# Shaping a minibinder for the tail completion protein

We begin with a 64-residue minibinder that lays two helices against its target, the tail completion protein. Every structure and binding effect here is computed by a model rather than measured.

Target sequence: MIKNQEETTLYKLLNAFVVYGDENFQINSTVIGPTEEMDVEKMDASLFPILFINPSTASIDKGEADISIELIIATLQPNDLKSRTYVLSNMFYVMKDIIALGHNHAYDDTKFIPRCTMELPVSLDPFTARFENMLVGWSTQLTFGVDNTNDVCLIPMS

Starting design: SDEKERRIKYLENTIDQNKGSLEFIEEKIKKTKDKEKKERLKKLAKSARKVIKGLYRELNEAKQ

Predicted complex (target, then binder):
Amino acid sequence: MIKNQEETTLYKLLNAFVVYGDENFQINSTVIGPTEEMDVEKMDASLFPILFINPSTASIDKGEADISIELIIATLQPNDLKSRTYVLSNMFYVMKDIIALGHNHAYDDTKFIPRCTMELPVSLDPFTARFENMLVGWSTQLTFGVDNTNDVCLIPMS
Amino acid sequence: SDEKERRIKYLENTIDQNKGSLEFIEEKIKKTKDKEKKERLKKLAKSARKVIKGLYRELNEAKQ
Repeated sequence: MIKNQEETTLYKLLNAFVVYGDENFQINSTVIGPTEEMDVEKMDASLFPILFINPSTASIDKGEADISIELIIATLQPNDLKSRTYVLSNMFYVMKDIIALGHNHAYDDTKFIPRCTMELPVSLDPFTARFENMLVGWSTQLTFGVDNTNDVCLIPMS
Repeated sequence: SDEKERRIKYLENTIDQNKGSLEFIEEKIKKTKDKEKKERLKKLAKSARKVIKGLYRELNEAKQ
């Protein structure tokens, strides 16, 4: 029997990062959703810095699945190069903390991400020209190897 | 205390960052000809000013 999506490993993984973002006092909002729908000029400045959490790719193999998510930490672009560099430094450390939480909790199946291994190393890519030059920040892809024998959607019954 | 001074410095730096962001938005408003886009940017600038005002309030409280 297929369980609802709130019980899947993907759902738990996405919501774990929402919790991490919500608990970080340097992050004012956390959103699951495609970055293509973001229109900065329609947003309120109180939402920044913002953490975007995007499902990216997934692959399924016998007994294991790889789930990738994209994280984007971003804030409103400051006017000069020195301030931009300072913001990139701050946003790097915010993202590093979020990644560390994901890594540390990926091995603790008594919490909310059972049997999940985050792949290392993790690469962070800075941006200063995305979102119509309105935002500055970092993006990263996180890949989690999960045991798919216990958290199945559409997995063949053997 | 060290925690109090750390919070004060954080708030001061955050205010400076937000002022820089407001200046960027204001420059973009000047360069924008599309009336609807210009109005949306003005609303964003207004909310940025509210954020800065709130940060000054927090800073004053932290200095107590």

On the binder's first helix, Asn13 and Gln17 meet target Tyr86, Gly20 to Phe24 follow the target's Leu76–Asn79 stretch, and Lys28 reaches its Glu132–Met134 loop. The second helix runs along target Glu41 to Ser46, with salt bridges at one end and binder Leu44, Ser47 and Val51 gathered around target Ala45.

## Variant 1

If we change threonine 14 to glutamine, the variant is predicted to roughly match the starting design as a binder. Thr14, on the first helix, has no lasting target contact. The longer glutamine hydrogen bonds to target Tyr86, but to no clear benefit, so the start remains our working design.

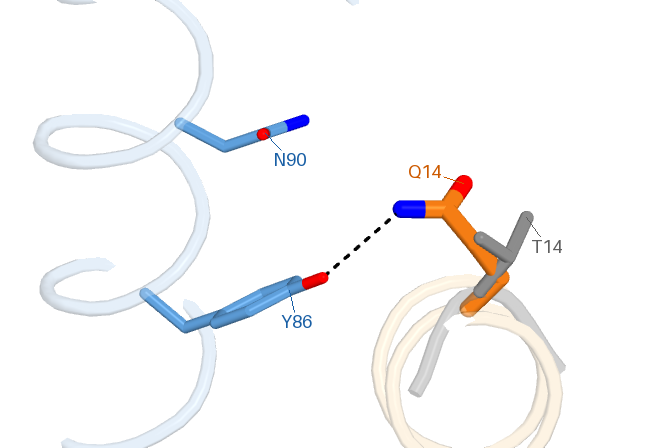
Threonine 14 to glutamine, with the old side chain gray, the new one orange, and target Tyr86 and Asn90 blue. In every panel, a dashed line is a polar contact in that particular model; only those that persist from model to model count as bonds in the text.

## Variant 2

Take glutamine 17 to valine with glutamate 23 to tyrosine. The predicted consequence for complex formation is a gain. Binder Val17 keeps glutamine's contacts with target Tyr86 and Val87 and adds Ser83, while binder Tyr23 rests against target Asn79 as glutamate does. Valine may better suit its largely nonpolar patch, though either edit could be responsible. We carry both forward.

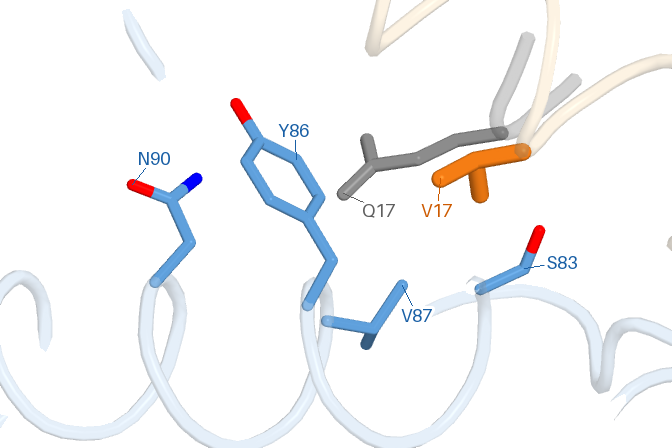
Glutamine 17 to valine, beside target Ser83, Tyr86 and Val87.

## Variant 3

With phenylalanine 24 to tyrosine, affinity is estimated to be close to the working design's. Phenylalanine lies against target Gln77, Asn79, Asn133 and Met134. Tyrosine stays against Asn79 and hydrogen bonds to Gln77 and the Asn133 backbone, but leaves Met134. The new bonds may simply offset lost packing, and we keep phenylalanine.

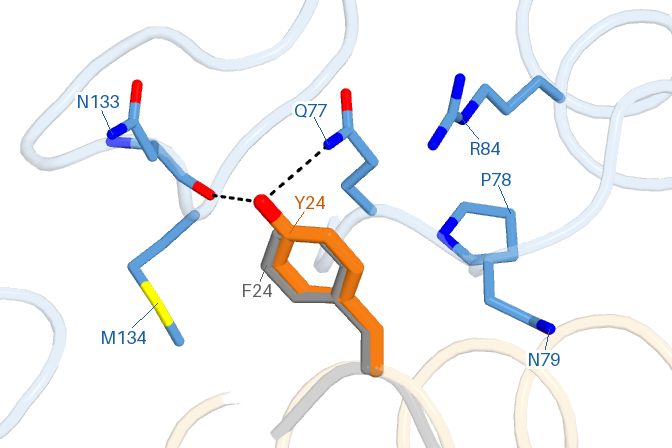
Phenylalanine 24 to tyrosine, among target Gln77, Asn79, Asn133 and Met134.

## Variant 4

If we change arginine 40 to lysine and leucine 44 to methionine, the working design is expected to remain by far the better binder. Its Arg40 touches target Lys42 and forms a salt bridge with Glu41, and its Leu44 sits against target Ala45 and Leu76. The variant cannot be placed reliably on the target. Lysine's shorter reach or methionine's flexibility might be the cause; we take neither.

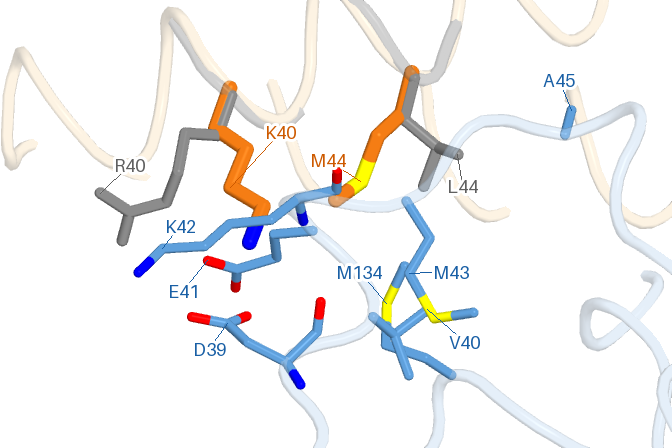
Arginine 40 to lysine and leucine 44 to methionine, overlaid on the working design's pose near target Glu41, Lys42 and Ala45.

## Variant 5

For lysine 37 to asparagine with serine 47 to aspartate, the computed effect on complex formation is a large loss, with no trustworthy binding arrangement. In the working design, which we keep, Lys37 pairs with target Glu132 and Ser47 hydrogen bonds to the backbone of target Ala45. Asparagine lacks the charge for that pairing, and aspartate would bring negative charge beside target Asp44. Either could hurt.

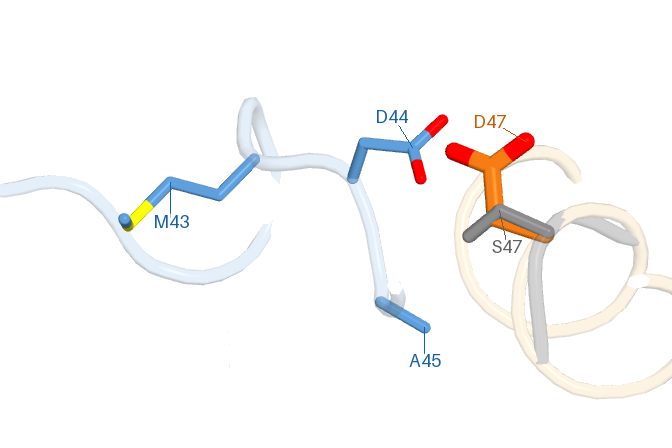
Serine 47 to aspartate, overlaid on the working design's pose beside target Asp44 and Ala45.

## Variant 6

The variant combining valine 17 to leucine and phenylalanine 24 to methionine has an estimated affinity near the working design's. Leucine touches the same target residues as valine, while methionine holds target Gln77 and Asn79 but gives up Asn133 and Met134.

Elsewhere, binder Ser21 gains a hydrogen bond to the target's Gln77 backbone, and binder Lys28 a salt bridge to target Glu132. Binder Asn13, Gly20 and Leu44 lose their respective links to target Tyr86, Asn79 and Leu76. The exchanges seem to cancel, and neither edit is kept.

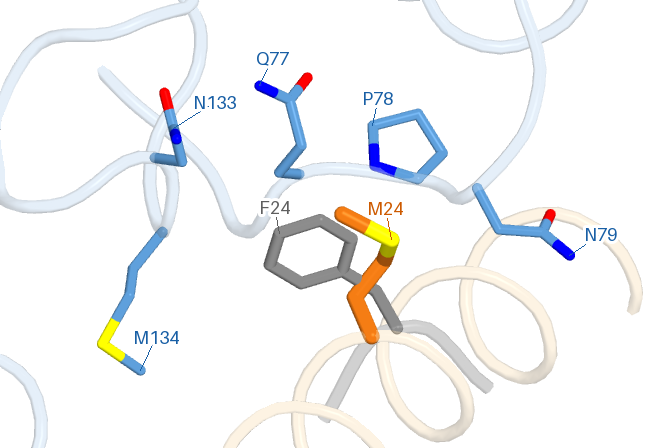
Phenylalanine 24 to methionine, with target Gln77, Asn79, Asn133 and Met134.

## Variant 7

Should we change serine 21 to isoleucine and serine 47 to threonine, the working design is predicted to stay far ahead. Both serines hydrogen bond to the target's backbone, at Leu76 and Ala45 respectively. Isoleucine removes a hydroxyl, and threonine keeps one but adds a methyl group. Crowding is plausible at either site, though the variant gives no dependable structure to check. Both serines stay.

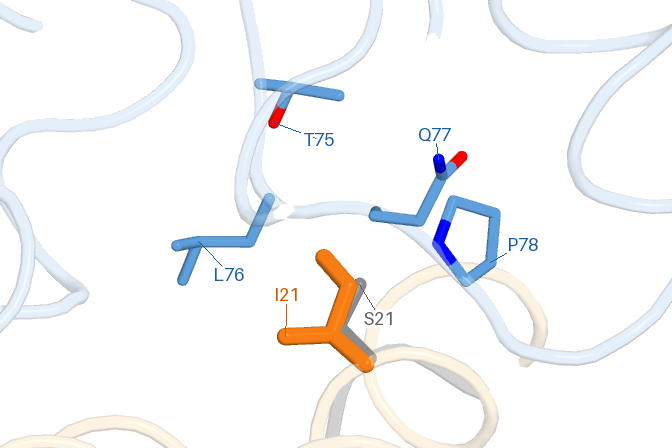
Serine 21 to isoleucine, superimposed on the working design's pose by target Leu76, Gln77 and Pro78.

## Variant 8

Now consider valine 17 to isoleucine with alanine 48 to glycine. Modelled complex formation suffers a large loss, and the binder's placement becomes uncertain. Binder Val17 sits on the target's Tyr86 patch, whereas binder Ala48 only grazes target Ala45. Glycine may loosen the second helix, or isoleucine's shape may fit less well than valine's or leucine's. We leave both edits behind.

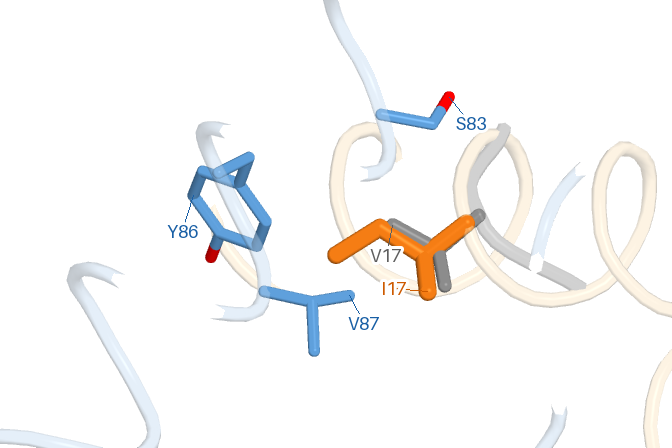
Valine 17 to isoleucine, overlaid on the working design's pose against target Ser83, Tyr86 and Val87.

## Variant 9

With leucine 41 to valine, affinity is estimated to be lower than the working design's. Both side chains touch target Glu41, so the contacts do not explain the drop. Valine is shorter and less comfortable in a helix, which may matter. Leucine stays.

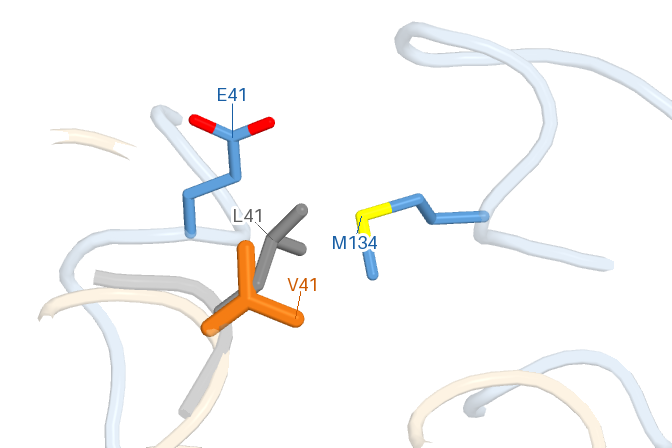
Leucine 41 to valine, near target Glu41 and Met134.

## Variant 10

If valine 17 to phenylalanine and lysine 37 to glutamate go ahead, we expect a far weaker binder than the working design. No convincing complex emerges. The aromatic ring may be too large for valine's place against target Ser83, Tyr86 and Val87, and glutamate would turn an attraction to target Glu132 into repulsion. We cannot separate the two, and adopt neither.

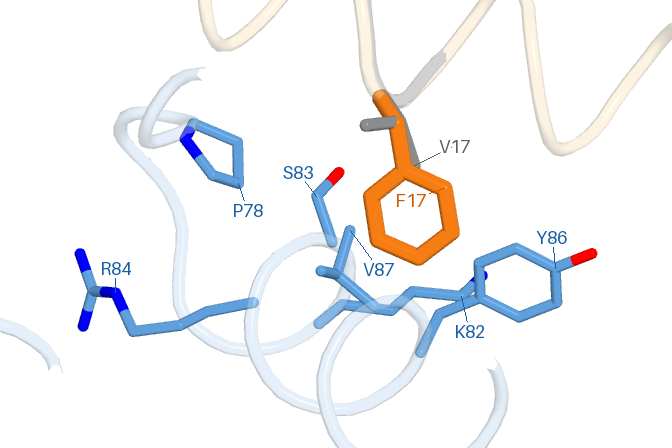
Valine 17 to phenylalanine, superimposed on the working design's pose beside target Ser83, Tyr86 and Val87.

## Variant 11

For glycine 20 to serine, the predicted effect on complex formation is a gain. Glycine offers only a backbone hydrogen bond to target Asn79. Serine keeps it, nestles against target Pro78, and adds hydrogen bonds to the target's Asn79 and Asp80 backbone and Asp80 side chain. Binder Ser21 also picks up the target's Gln77 backbone, although binder Leu44 leaves target Leu76.

A small hydroxyl side chain appears well suited to this loop's polar groups. With just one edit, we can assign the credit, and Ser20 joins the working design.

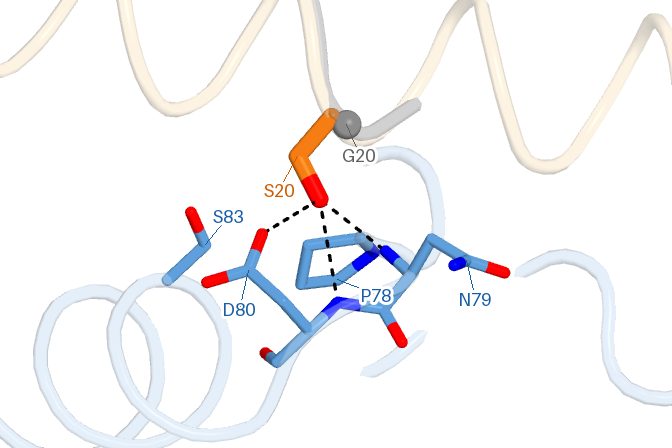
Glycine 20 to serine, beside target Pro78, Asn79 and Asp80.

## Variant 12

Pairing phenylalanine 24 to tyrosine with arginine 40 to aspartate gives an estimated affinity above the working design's. Tyrosine preserves the ring's contacts with target Gln77, Asn79 and Asn133 and adds a hydrogen bond to the Asn133 backbone. Aspartate moves the salt bridge from target Glu41 to Lys42, despite staying near Glu41's like charge. Binder Glu36 now pairs with that lysine too, and binder Leu44 regains target Leu76.

Since tyrosine alone makes little difference in variant 3, aspartate is a tempting explanation, but that comparison lacks Ser20 in the binder. Both edits go forward.

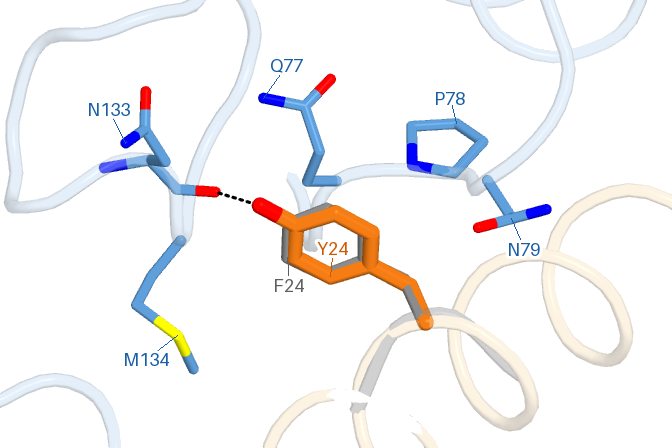
Phenylalanine 24 to tyrosine, with target Gln77, Asn79 and Asn133.

## Variant 13

If we change valine 17 to proline and glutamate 36 to tyrosine, the working design is predicted to remain much the stronger binder, so we keep it. Proline could distort the first helix where valine meets target Tyr86 and Val87, and tyrosine cannot replace glutamate's salt bridge to target Lys42. Both ideas are inferences, as the variant's position on the target is unresolved.

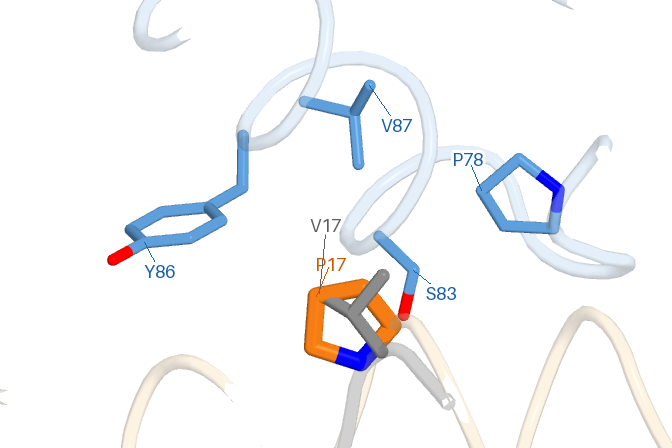
Valine 17 to proline, overlaid on the working design's pose near target Tyr86 and Val87.

## Variant 14

Take glutamate 36 to aspartate with serine 47 to proline. The computed consequence for complex formation is a large loss. The shorter aspartate no longer holds target Lys42, and proline touches target Asp44 but loses serine's packing and hydrogen bond at Ala45. Binder Asp40 also loses its salt bridge, and binder Leu44 and Val51 part from target Leu76 and Ala45 respectively. This suggests a disturbance along the second helix, and we drop both edits.

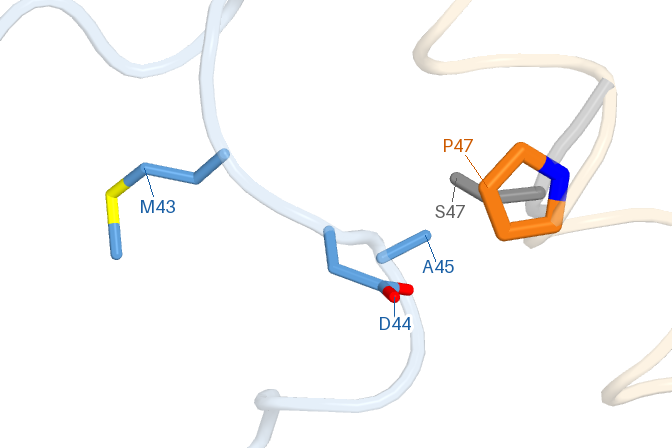
Serine 47 to proline, beside target Met43, Asp44 and Ala45.

## Variant 15

With serine 20 to lysine and aspartate 40 to lysine, estimated affinity falls far below the working design's, and no reliable placement appears. One lysine may be too long for serine's niche at target Asn79 and Asp80, while the other puts positive charge where aspartate pairs with target Lys42. Either could contribute, and neither is retained.

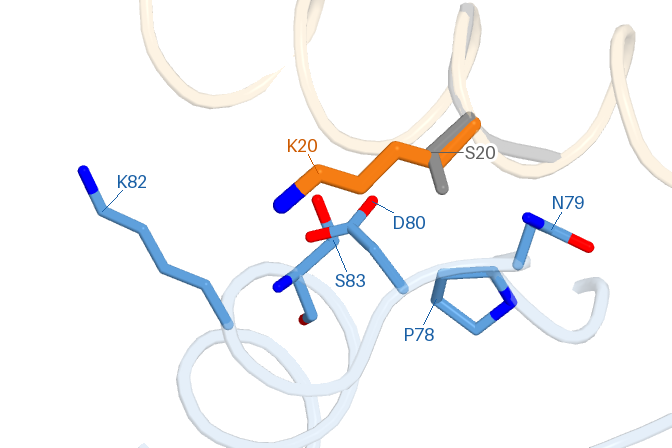
Serine 20 to lysine, superimposed on the working design's pose by target Pro78, Asn79 and Asp80.

## Variant 16

If serine 21 to arginine goes ahead, the working design is expected to outperform it by a wide margin. Serine tucks against target Leu76 and hydrogen bonds to the Leu76 and Gln77 backbone. Arginine probably cannot fit so close to the target's main chain, although the modelled complex is too uncertain to confirm it. That reading also fits isoleucine in variant 7. We keep serine.

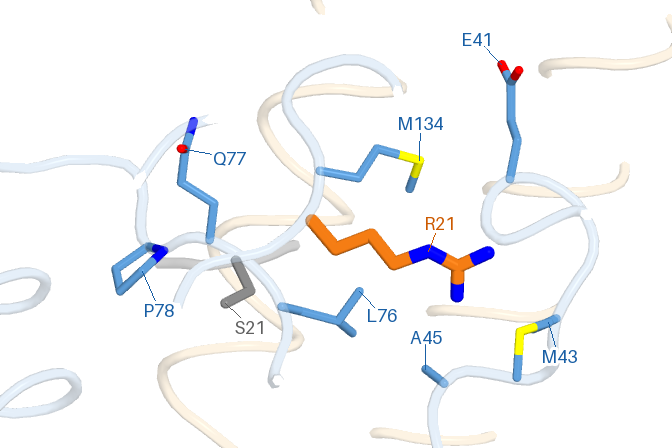
Serine 21 to arginine, with target Leu76, Gln77 and Pro78.

## What this target wants

The best design overall is variant 12, predicted to bind far better than the start. It carries glutamine 17 to valine, glycine 20 to serine, glutamate 23 to tyrosine, phenylalanine 24 to tyrosine and arginine 40 to aspartate, and its interface is modelled with confidence.

Final design: SDEKERRIKYLENTIDVNKSSLYYIEEKIKKTKDKEKKEDLKKLAKSARKVIKGLYRELNEAKQ

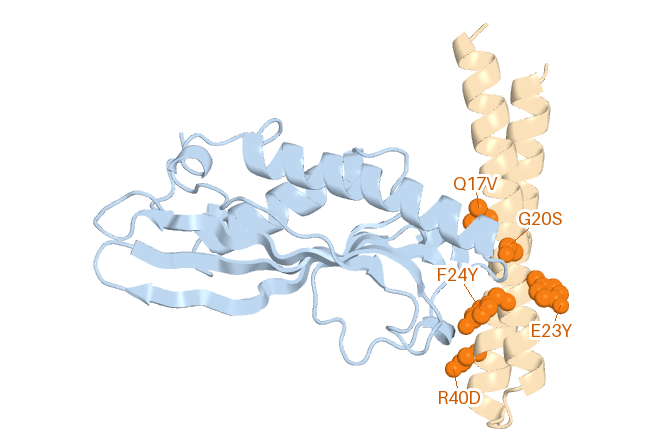
The whole final complex, with the target pale blue, the binder pale orange, and side chains that differ from the start as orange spheres.

On the binder's first helix, the predictions favor small hydrogen-bonding side chains at 20 and 21, facing the target's Leu76–Asp80 stretch; single edits support both serines. Around them, they favor a modest nonpolar residue at 17 against target Tyr86 and Val87, and accommodate tyrosines at 23 and 24 by target Asn79, with some latitude at 24.

On the second helix, they favor leucine over valine at 41. Paired edits give less certain support for acidic residues at 36 and 40 facing target Lys42, lysine at 37 facing target Glu132, and leucine at 44 and serine at 47, which join binder Val51 around target Ala45.

The predictions argue most directly against bulk at binder position 21. More tentatively, they discourage large side chains at 20, an aromatic ring at 17, the loss of those charge pairs, and new prolines or glycines within the helices.